The target is a ubiquitin-like protein from Pseudomonas.

Target sequence: MTNINSDSGKINIRVMDQLRSTMQFEIKKTTILKKLMSAYCERSGAAIESLEFRLDGQPINKMDTPELLDMEDGDVIEVYQKNTLYS

Starting antibody Fv, numbered sequentially along each chain: VH: EVQLVESGGGLVQPGGSLRLSCAASGFTFSSYDIHWVRQAPGKGLEWVASILILYNLKSYADSVKGRFTISADTSKNTAYLQMNSLRAEDTAVYYCARDLFPFSPEFFAYWGQGTLVTVSS VL: DIQMTQSPSSLSASVGDRVTITCRASQSIGSYLAWYQQKPGKAPKLLIYSRGYLASGVPSRFSGSRSGTDFTLTISSLQPEDFATYYCQQSEVGKDFPATFGQGTKVEIK

This is the structural model for those sequences.
């Protein structure tokens, strides 16, 4: 069935690093964001423990979901190297 | 407290040059973008240029690309807008602004009071 | 490029009125829209950002909402200090950081 758009729950989220490079991900609003964070780290080669992910400047809990955070299509998650945040 | 103070505005002839300064204090300068936004008399706001200071990452509006250069000096906590080949349509109050959050350029939370640039023969 | 269509361009209102200003994006921008207030001779002041968050020191009579690509600034009971020009602004994410402002809405005393 290809016609499930009324309640598909999928949104496009961009992850933007400190150099303003973005990666785009399509995930369900019910997906725990740890999955997105892990996918980002696999594609970027970064260690997840060296990064901090934020929405609107606030750290994201790995068990948060787009739905819990009231995220919508086109929203951006910011990713930071911890050593630049805490140096 | 966060402060941004613009200076360097004035009267200049078409084709001339002017350098604006944005002196910053009250925050970790290198952790933020600095933006220049201008407003022609009686008109709306127009973004001009931005710099992410830590990485020297610069961007410009099409209307100023090739004529204006944004830069920063971290030893002086000061950003600059070098304006060359000035035109009458560059006449405006020039504001510098800083983001709300570090490394996140979306929301201009802090503004200077602006400096007027008048380009007139 | 993303165009921001702000309406109305001006309105007249009395103290105590409920005022609504709308900004429409030409394509999806997620929640990346801010509202600014500007008084004559002053720099703009951030009022509302993102998902309707109030900036520091902004009174609770200001609120922001979104329906798709339509964004609304509401002033629930207009005060004398609220007569000003209001701008919406979006910032396109990525290497090209073109902040795009709406053309402004002037709120004038009736």
């Amino acid at each position: 069935m290809t016609n499930i758009n009324s309640d598909s729950g999928k949104i496009n989220i961009r992850v933007m690093d400190q150099l303003r490079s973005t990666m785009q991900f399509e995930i369900k609003k019910t997906t725990i964001l740890k999955k997105l964070m892990s996918a980002y780290c696999e594609r970027s080669g970064a260690a997840i423990e060296s990064l901090e992910f934020r929405l609107d400047g606030q750290p994201i809990n790995k068990m948060d979901t787009p739905e819990l955070l009231d995220m919508e299509d086109g929203d951006v998650i910011e990713v930071y190297q911890k050593n630049t945040l805490y140096s | 407290e966060v402060q941004l103070v613009e200076s360097g505005g004035g009267l200049v002839q078409p084709g001339g040059s002017l350098r604006l300064s944005c002196a910053a204090s009250g925050f970790t300068f290198s952790s933020y973008d600095i933006h220049w936004v201008r407003q022609a008399p009686g008109k709306g706001l127009e973004w001009v240029a931005s710099i992410l200071i830590l990485y020297n990452l610069k961007s410009y509006a099409d209307s100023v690309k090739g004529r204006f250069t944004i830069s920063a000096d971290t030893s002086k906590n000061t950003a600059y807008l070098q304006m060359n080949s000035l035109r009458a349509e560059d006449t405006a109050v020039y504001y510098c602004a800083r983001d709300l959050f570090p490394f996140s350029p979306e929301f201009f939370a802090y503004w200077g009071q602006g400096t007027l640039v008048t380009v007139s023969s | 490029d993303i165009q921001m269509t702000q309406s109305p361009s001006s309105l007249s209102a009395s103290v105590g009125d409920r005022v609504t200003i709308t900004c429409r994006a030409s394509q999806s921008i997620g929640s990346y829209l801010a509202w600014y207030q500007q008084k004559p001779g002053k720099a703009p002041k951030l009022l509302i950002y993102s998902r309707g968050y109030l900036a520091s020191g902004v009174p609770s009579r200001f609120s922001g909402s979104r329906s798709g690509t339509d964004f609304t600034l509401t002033i629930s009971s207009l005060q004398p200090e609220d007569f000003a020009t209001y701008y919406c602004q979006q910032s396109e994410v990525g290497k090209d950081f073109p902040a795009t402002f709406g053309q402004g809405t002037k709120v004038e005393i009736k």

All structures and binding effects here are computed, not measured.

With light-chain V93L+D96E, the binder is predicted to hold the target more firmly, and both changes are kept. In CDR-L3, leucine preserves valine's hydrophobic contact with target M16 and V76 and adds a backbone hydrogen bond to target R14. Position 96 makes no steady contact either way, so leucine is the likelier contributor, though neither change is tested alone.

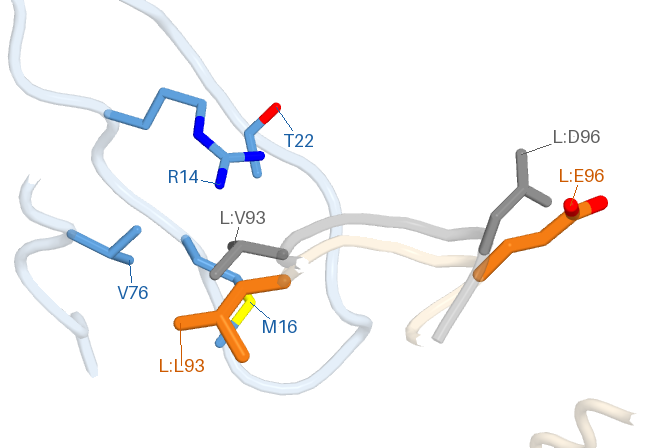
Light-chain V93L+D96E near target R14, M16 and V76, with old side chains gray, new ones orange and target residues blue. Only one of the repeated predictions is pictured each time, with dashes for its possible hydrogen bonds; the text goes by what most predictions agree on, which may be fewer bonds.

Light-chain Y32S: predicted binding improves over the best design so far, and the change is carried forward. The CDR-L1 tyrosine lies against target D75 and V76, whereas serine hydrogen-bonds to target D56. Heavy-chain F103 and F107 also gain contact with target L85 and D56 respectively, so removing the ring may let the interface settle closer.

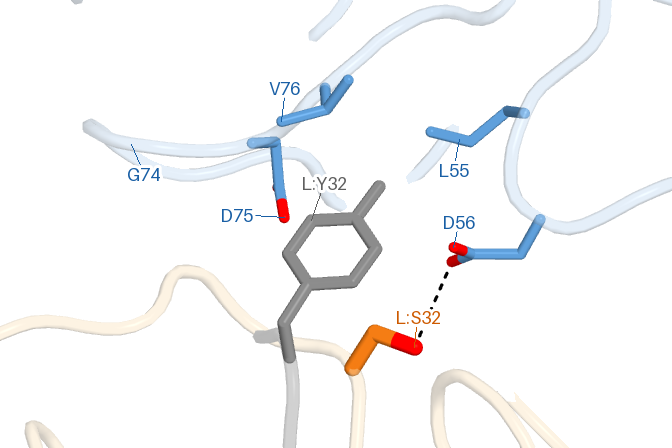
Light-chain Y32S near target D56, D75 and V76.

For light-chain K95P, the predicted call is sharply reduced binding. Both residues only graze target R20, so direct contacts explain little. Proline may constrain CDR-L3 unfavorably, or the lysine itself may matter.

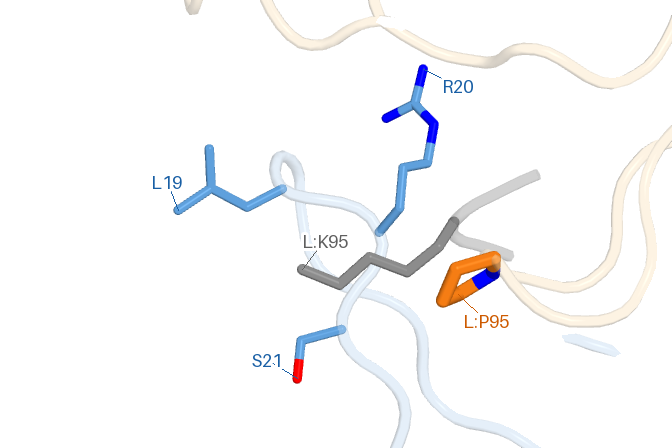
Light-chain K95P near target L19, R20 and S21.

The light-chain S31D+S50K variant shows far poorer predicted binding. In the best design so far, S31 hydrogen-bonds to target D70 and D75, and S50 to target D56. The variant has no reliable pose. Aspartate could be repelled by this acidic patch, and lysine, despite its complementary charge, may be too long.

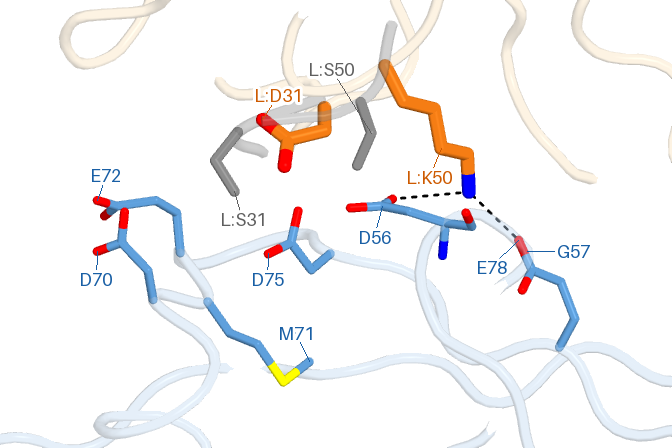
Light-chain S31D+S50K near target D56, D70, E72 and D75.

On this prediction, light-chain L93V+K95Y would make binding weaker than in the best design so far. Valine still meets target M16 and V76 but loses the backbone bond to target R14, while tyrosine finds no steady partner. Either change could be responsible.

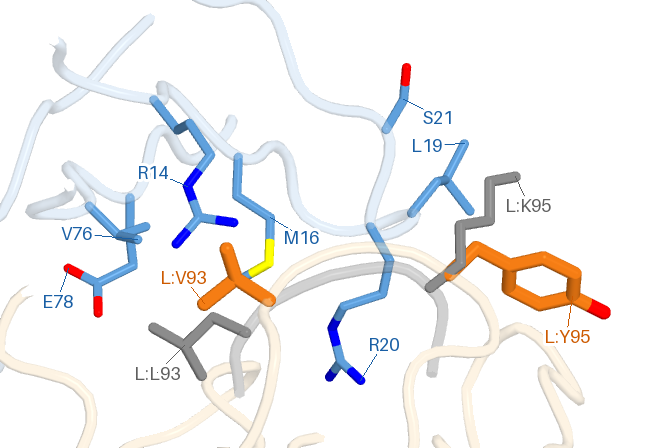
Light-chain L93V+K95Y near target R14, M16, R20 and V76.

Heavy-chain F107H + light-chain S28R produces roughly equivalent predicted binding, and the pair is not kept. Histidine gives up phenylalanine's contact with target D56. Arginine loses serine's hydrogen bond to the target D73 backbone and forms no salt bridge in return. Both original contacts appear dispensable.

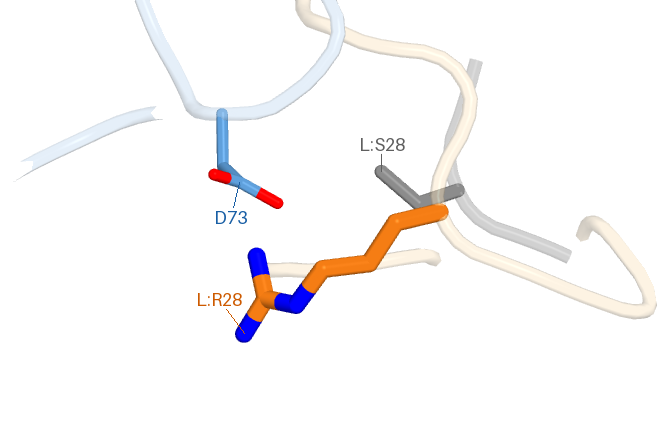
Light-chain S28R near target D73.

With heavy-chain S104E + light-chain R51M, the modelled binder holds the target far less firmly than the best design so far. Heavy-chain S104 originally hydrogen-bonds to target E78, and light-chain R51 forms salt bridges with target D56 and D75. No dependable pose emerges, plausibly because the pair adds an acid and removes a positive charge opposite an acidic surface.

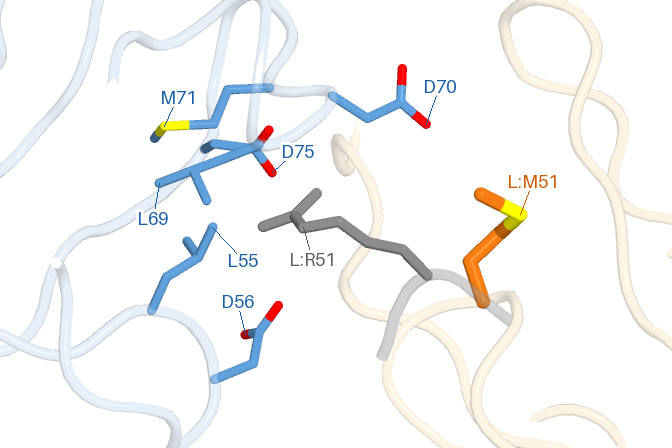
Light-chain R51M, laid onto the earlier design's pose, near target L55, D56 and D75.

Heavy-chain F101A + light-chain G94Q: predicted binding deteriorates greatly. The CDR-H3 phenylalanine covers the target's D56, G57 and Q58 loop, which alanine is too short to reach. Glutamine meets target R14, but neighboring light-chain L93 loses its backbone bond to that residue. Lost coverage and crowding in CDR-L3 could both contribute.

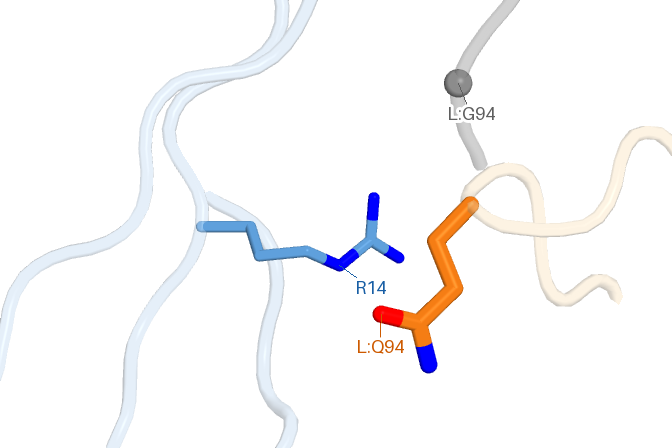
Light-chain G94Q near target R14, with the old binder laid onto the new pose.

Heavy-chain D33T + light-chain S32N is predicted to reduce binding substantially. Threonine drops the CDR-H1 salt bridge to target R20, and asparagine drops serine's hydrogen bond to target D56. Both replacements are polar, yet neither finds a steady partner.

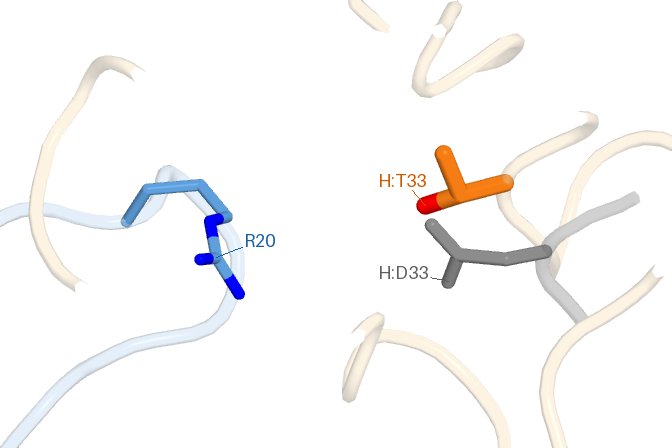
Heavy-chain D33T near target R20.

The light-chain G30A+S31N variant shows essentially unchanged predicted binding and is set aside. Alanine rests against target G74 and D75, which glycine only brushes. Asparagine retains a hydrogen bond to target D75 but loses serine's contacts with target D70 and E72. The gains and losses may cancel.

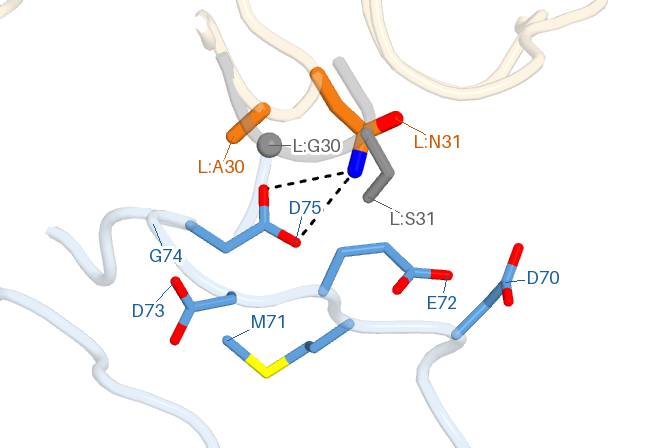
Light-chain G30A+S31N near target D70, E72, G74 and D75.

On this prediction, light-chain K95W would make binding much weaker. Tryptophan lies against target R20 more fully than lysine does, but light-chain L93 loses its bond to target R14, and light-chain S31 its bond to target D70. With proline also faring badly, the common problem may be losing a flexible, positive side chain.

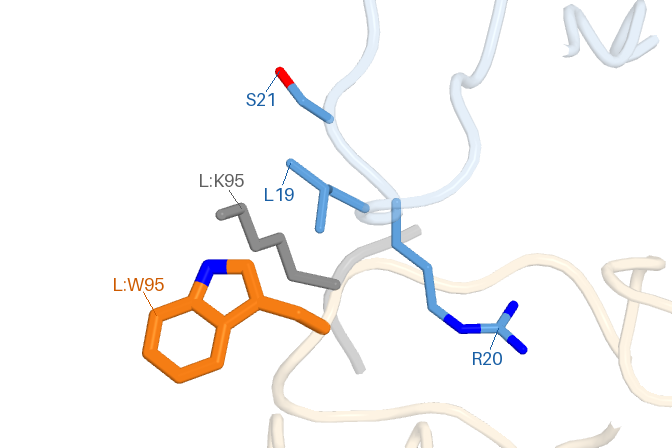
Light-chain K95W near target L19, R20 and S21.

Heavy-chain D33S produces looser predicted binding than the best design so far. The salt bridge to target R20 disappears, and a new backbone bond from light-chain E92 to that arginine does not make up for it. This single change suggests that heavy-chain position 33 needs to engage target R20.

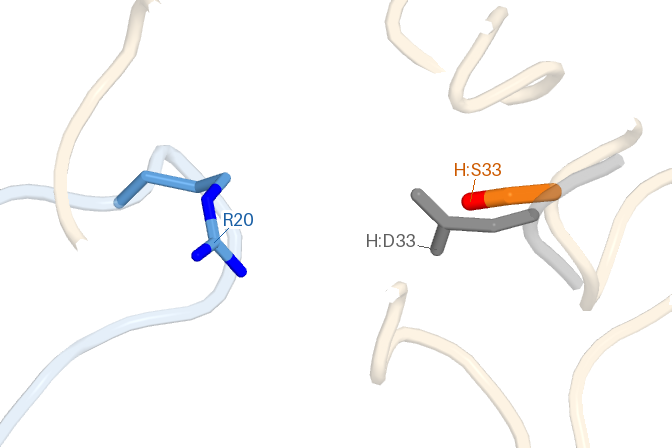
Heavy-chain D33S near target R20.

With light-chain G94L+K95W, the binder is expected to hold the target far less firmly. The original glycine sits close to target R14, M16, R20 and T22, and the bulkier variant has no trustworthy pose. Since K95W alone is already costly, leucine's share is unknown.

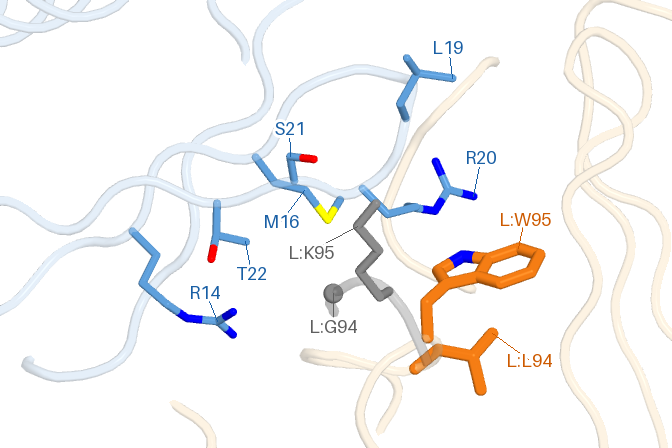
Light-chain G94L+K95W, laid onto the earlier design's pose, near target R14, M16, R20 and T22.

Heavy-chain E106H + light-chain S31Y: computed binding deteriorates versus the best design so far. Histidine replaces an acid uncomfortably near target D56 and E78, and hydrogen-bonds to the latter. Tyrosine keeps the backbone bond to target D75 but loses serine's other bonds, to target D70 and D75. That loss may outweigh any relief of repulsion.

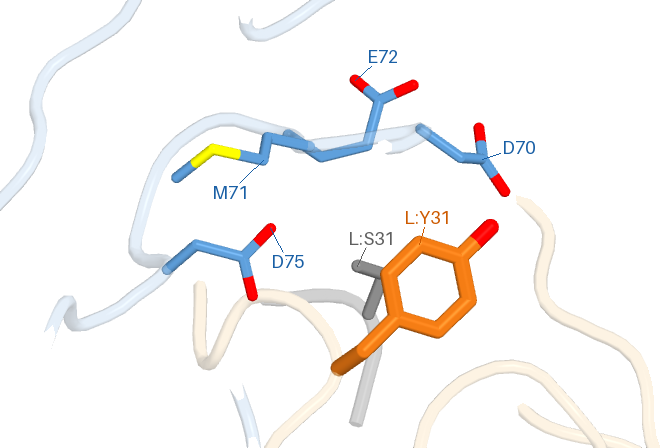
Light-chain S31Y near target D70, E72 and D75.

For heavy-chain D33Y+D99N, the predicted call is enhanced binding, and both changes join the best design so far. Tyrosine trades the salt bridge to target R20 for a hydrogen bond, and heavy-chain L57, heavy-chain S59 and light-chain G94 gain contacts with the same arginine. Unlike serine or threonine, tyrosine still engages it, so a negative charge seems unnecessary. Position 99 has no steady contact before or after, but neutralizing it may also help against an acidic target.

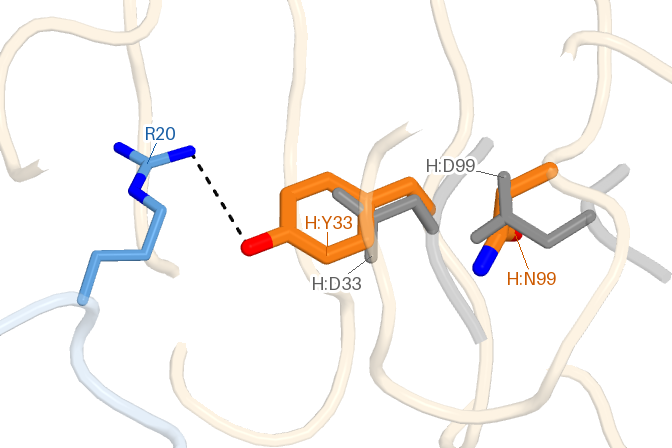
Heavy-chain D33Y+D99N near target R20.

The heavy-chain P105Y + light-chain G94Q variant shows poorer predicted binding than this new best. Tyrosine meets target R20 instead of proline's partner, target M16. Glutamine loses glycine's backbone bond to target R20, and light-chain L93 again loses its bond to target R14. The recurrence suggests that glutamine disturbs CDR-L3.

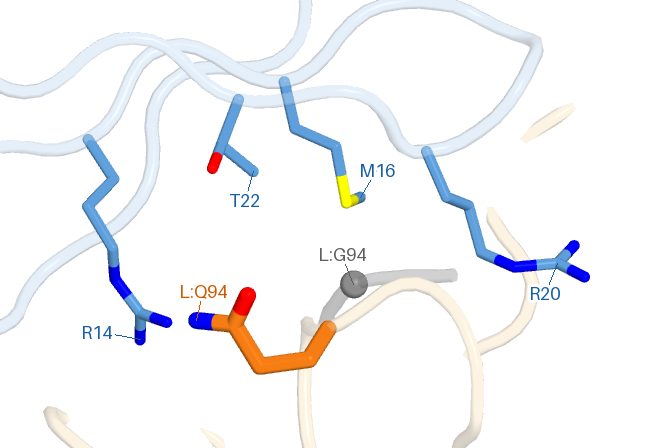
Light-chain G94Q near target R14, M16, R20 and T22.

On this prediction, heavy-chain L57D would make binding far weaker. The CDR-H2 leucine lies against target L19 and R20. Aspartate gains a salt bridge to that arginine, but heavy-chain Y55 loses contact with target L19, and light-chain G94 and K95 lose backbone bonds to target R20. Hydrophobic cover appears more valuable here than a charge pair.

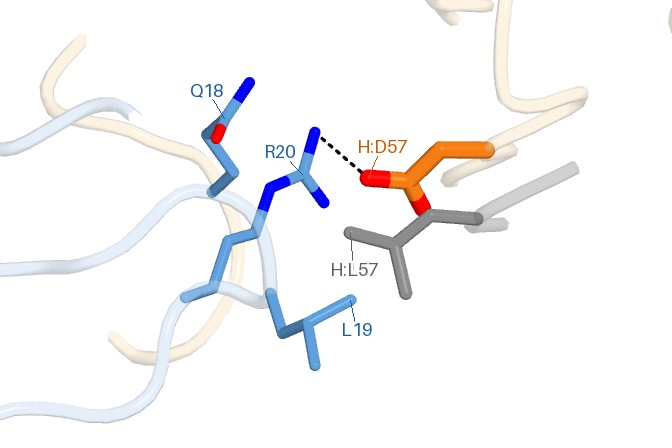
Heavy-chain L57D near target Q18, L19 and R20.

Heavy-chain Y55Q+F101Y produces much looser predicted binding than the best design so far. Glutamine gives up the ring's packing against target Q18 and L19. Tyrosine at 101 keeps phenylalanine's contacts and adds a hydrogen bond to target Q58. Uncovering target L19 is therefore the likelier cause, although the changes are not separated.

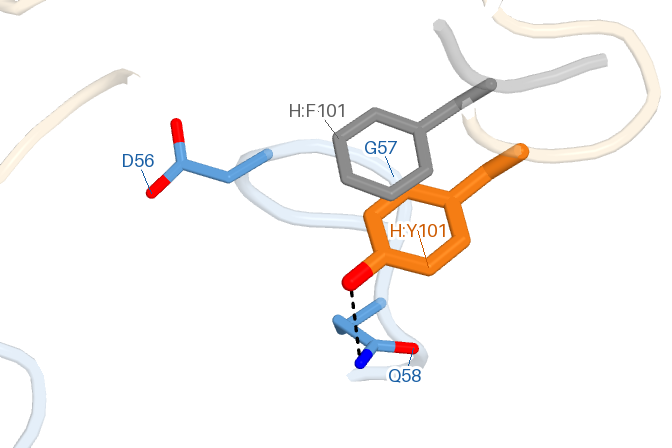
Heavy-chain F101Y near target D56, G57 and Q58.

The best design overall carries heavy-chain D33Y+D99N and light-chain Y32S+V93L+D96E. It is predicted to bind far better than the start, with moderate confidence in the modelled interface.

Final sequence: VH: EVQLVESGGGLVQPGGSLRLSCAASGFTFSSYYIHWVRQAPGKGLEWVASILILYNLKSYADSVKGRFTISADTSKNTAYLQMNSLRAEDTAVYYCARNLFPFSPEFFAYWGQGTLVTVSS VL: DIQMTQSPSSLSASVGDRVTITCRASQSIGSSLAWYQQKPGKAPKLLIYSRGYLASGVPSRFSGSRSGTDFTLTISSLQPEDFATYYCQQSELGKEFPATFGQGTKVEIK

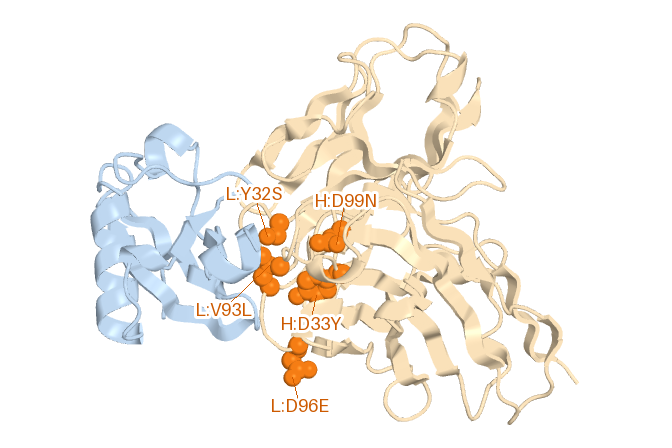
The final complex, with the target pale blue, the binder pale orange and side chains that differ from the start as orange spheres.

The predictions favor surrounding target R20 with hydrogen bonds from heavy-chain Y33 and S59 and the backbone of light-chain G94 and K95. They also favor hydrophobic or aromatic cover: heavy-chain Y55 and L57 on target L19, heavy-chain F101 on target D56 and G57, heavy-chain F103 on target Y80 and L85, and light-chain L93 on target M16 and V76. Opposite target D56 and D75, they favor positive light-chain R51 and small polar residues at light-chain 31 and 50, with serine preferred to tyrosine at light-chain 32.

The clearest things to avoid, on these predictions, are proline or tryptophan at light-chain 95, a short neutral residue at heavy-chain 33, and aspartate at heavy-chain 57. Enlarging light-chain G94 and adding acids opposite the acidic patch also look unfavorable, though that evidence comes only from paired changes.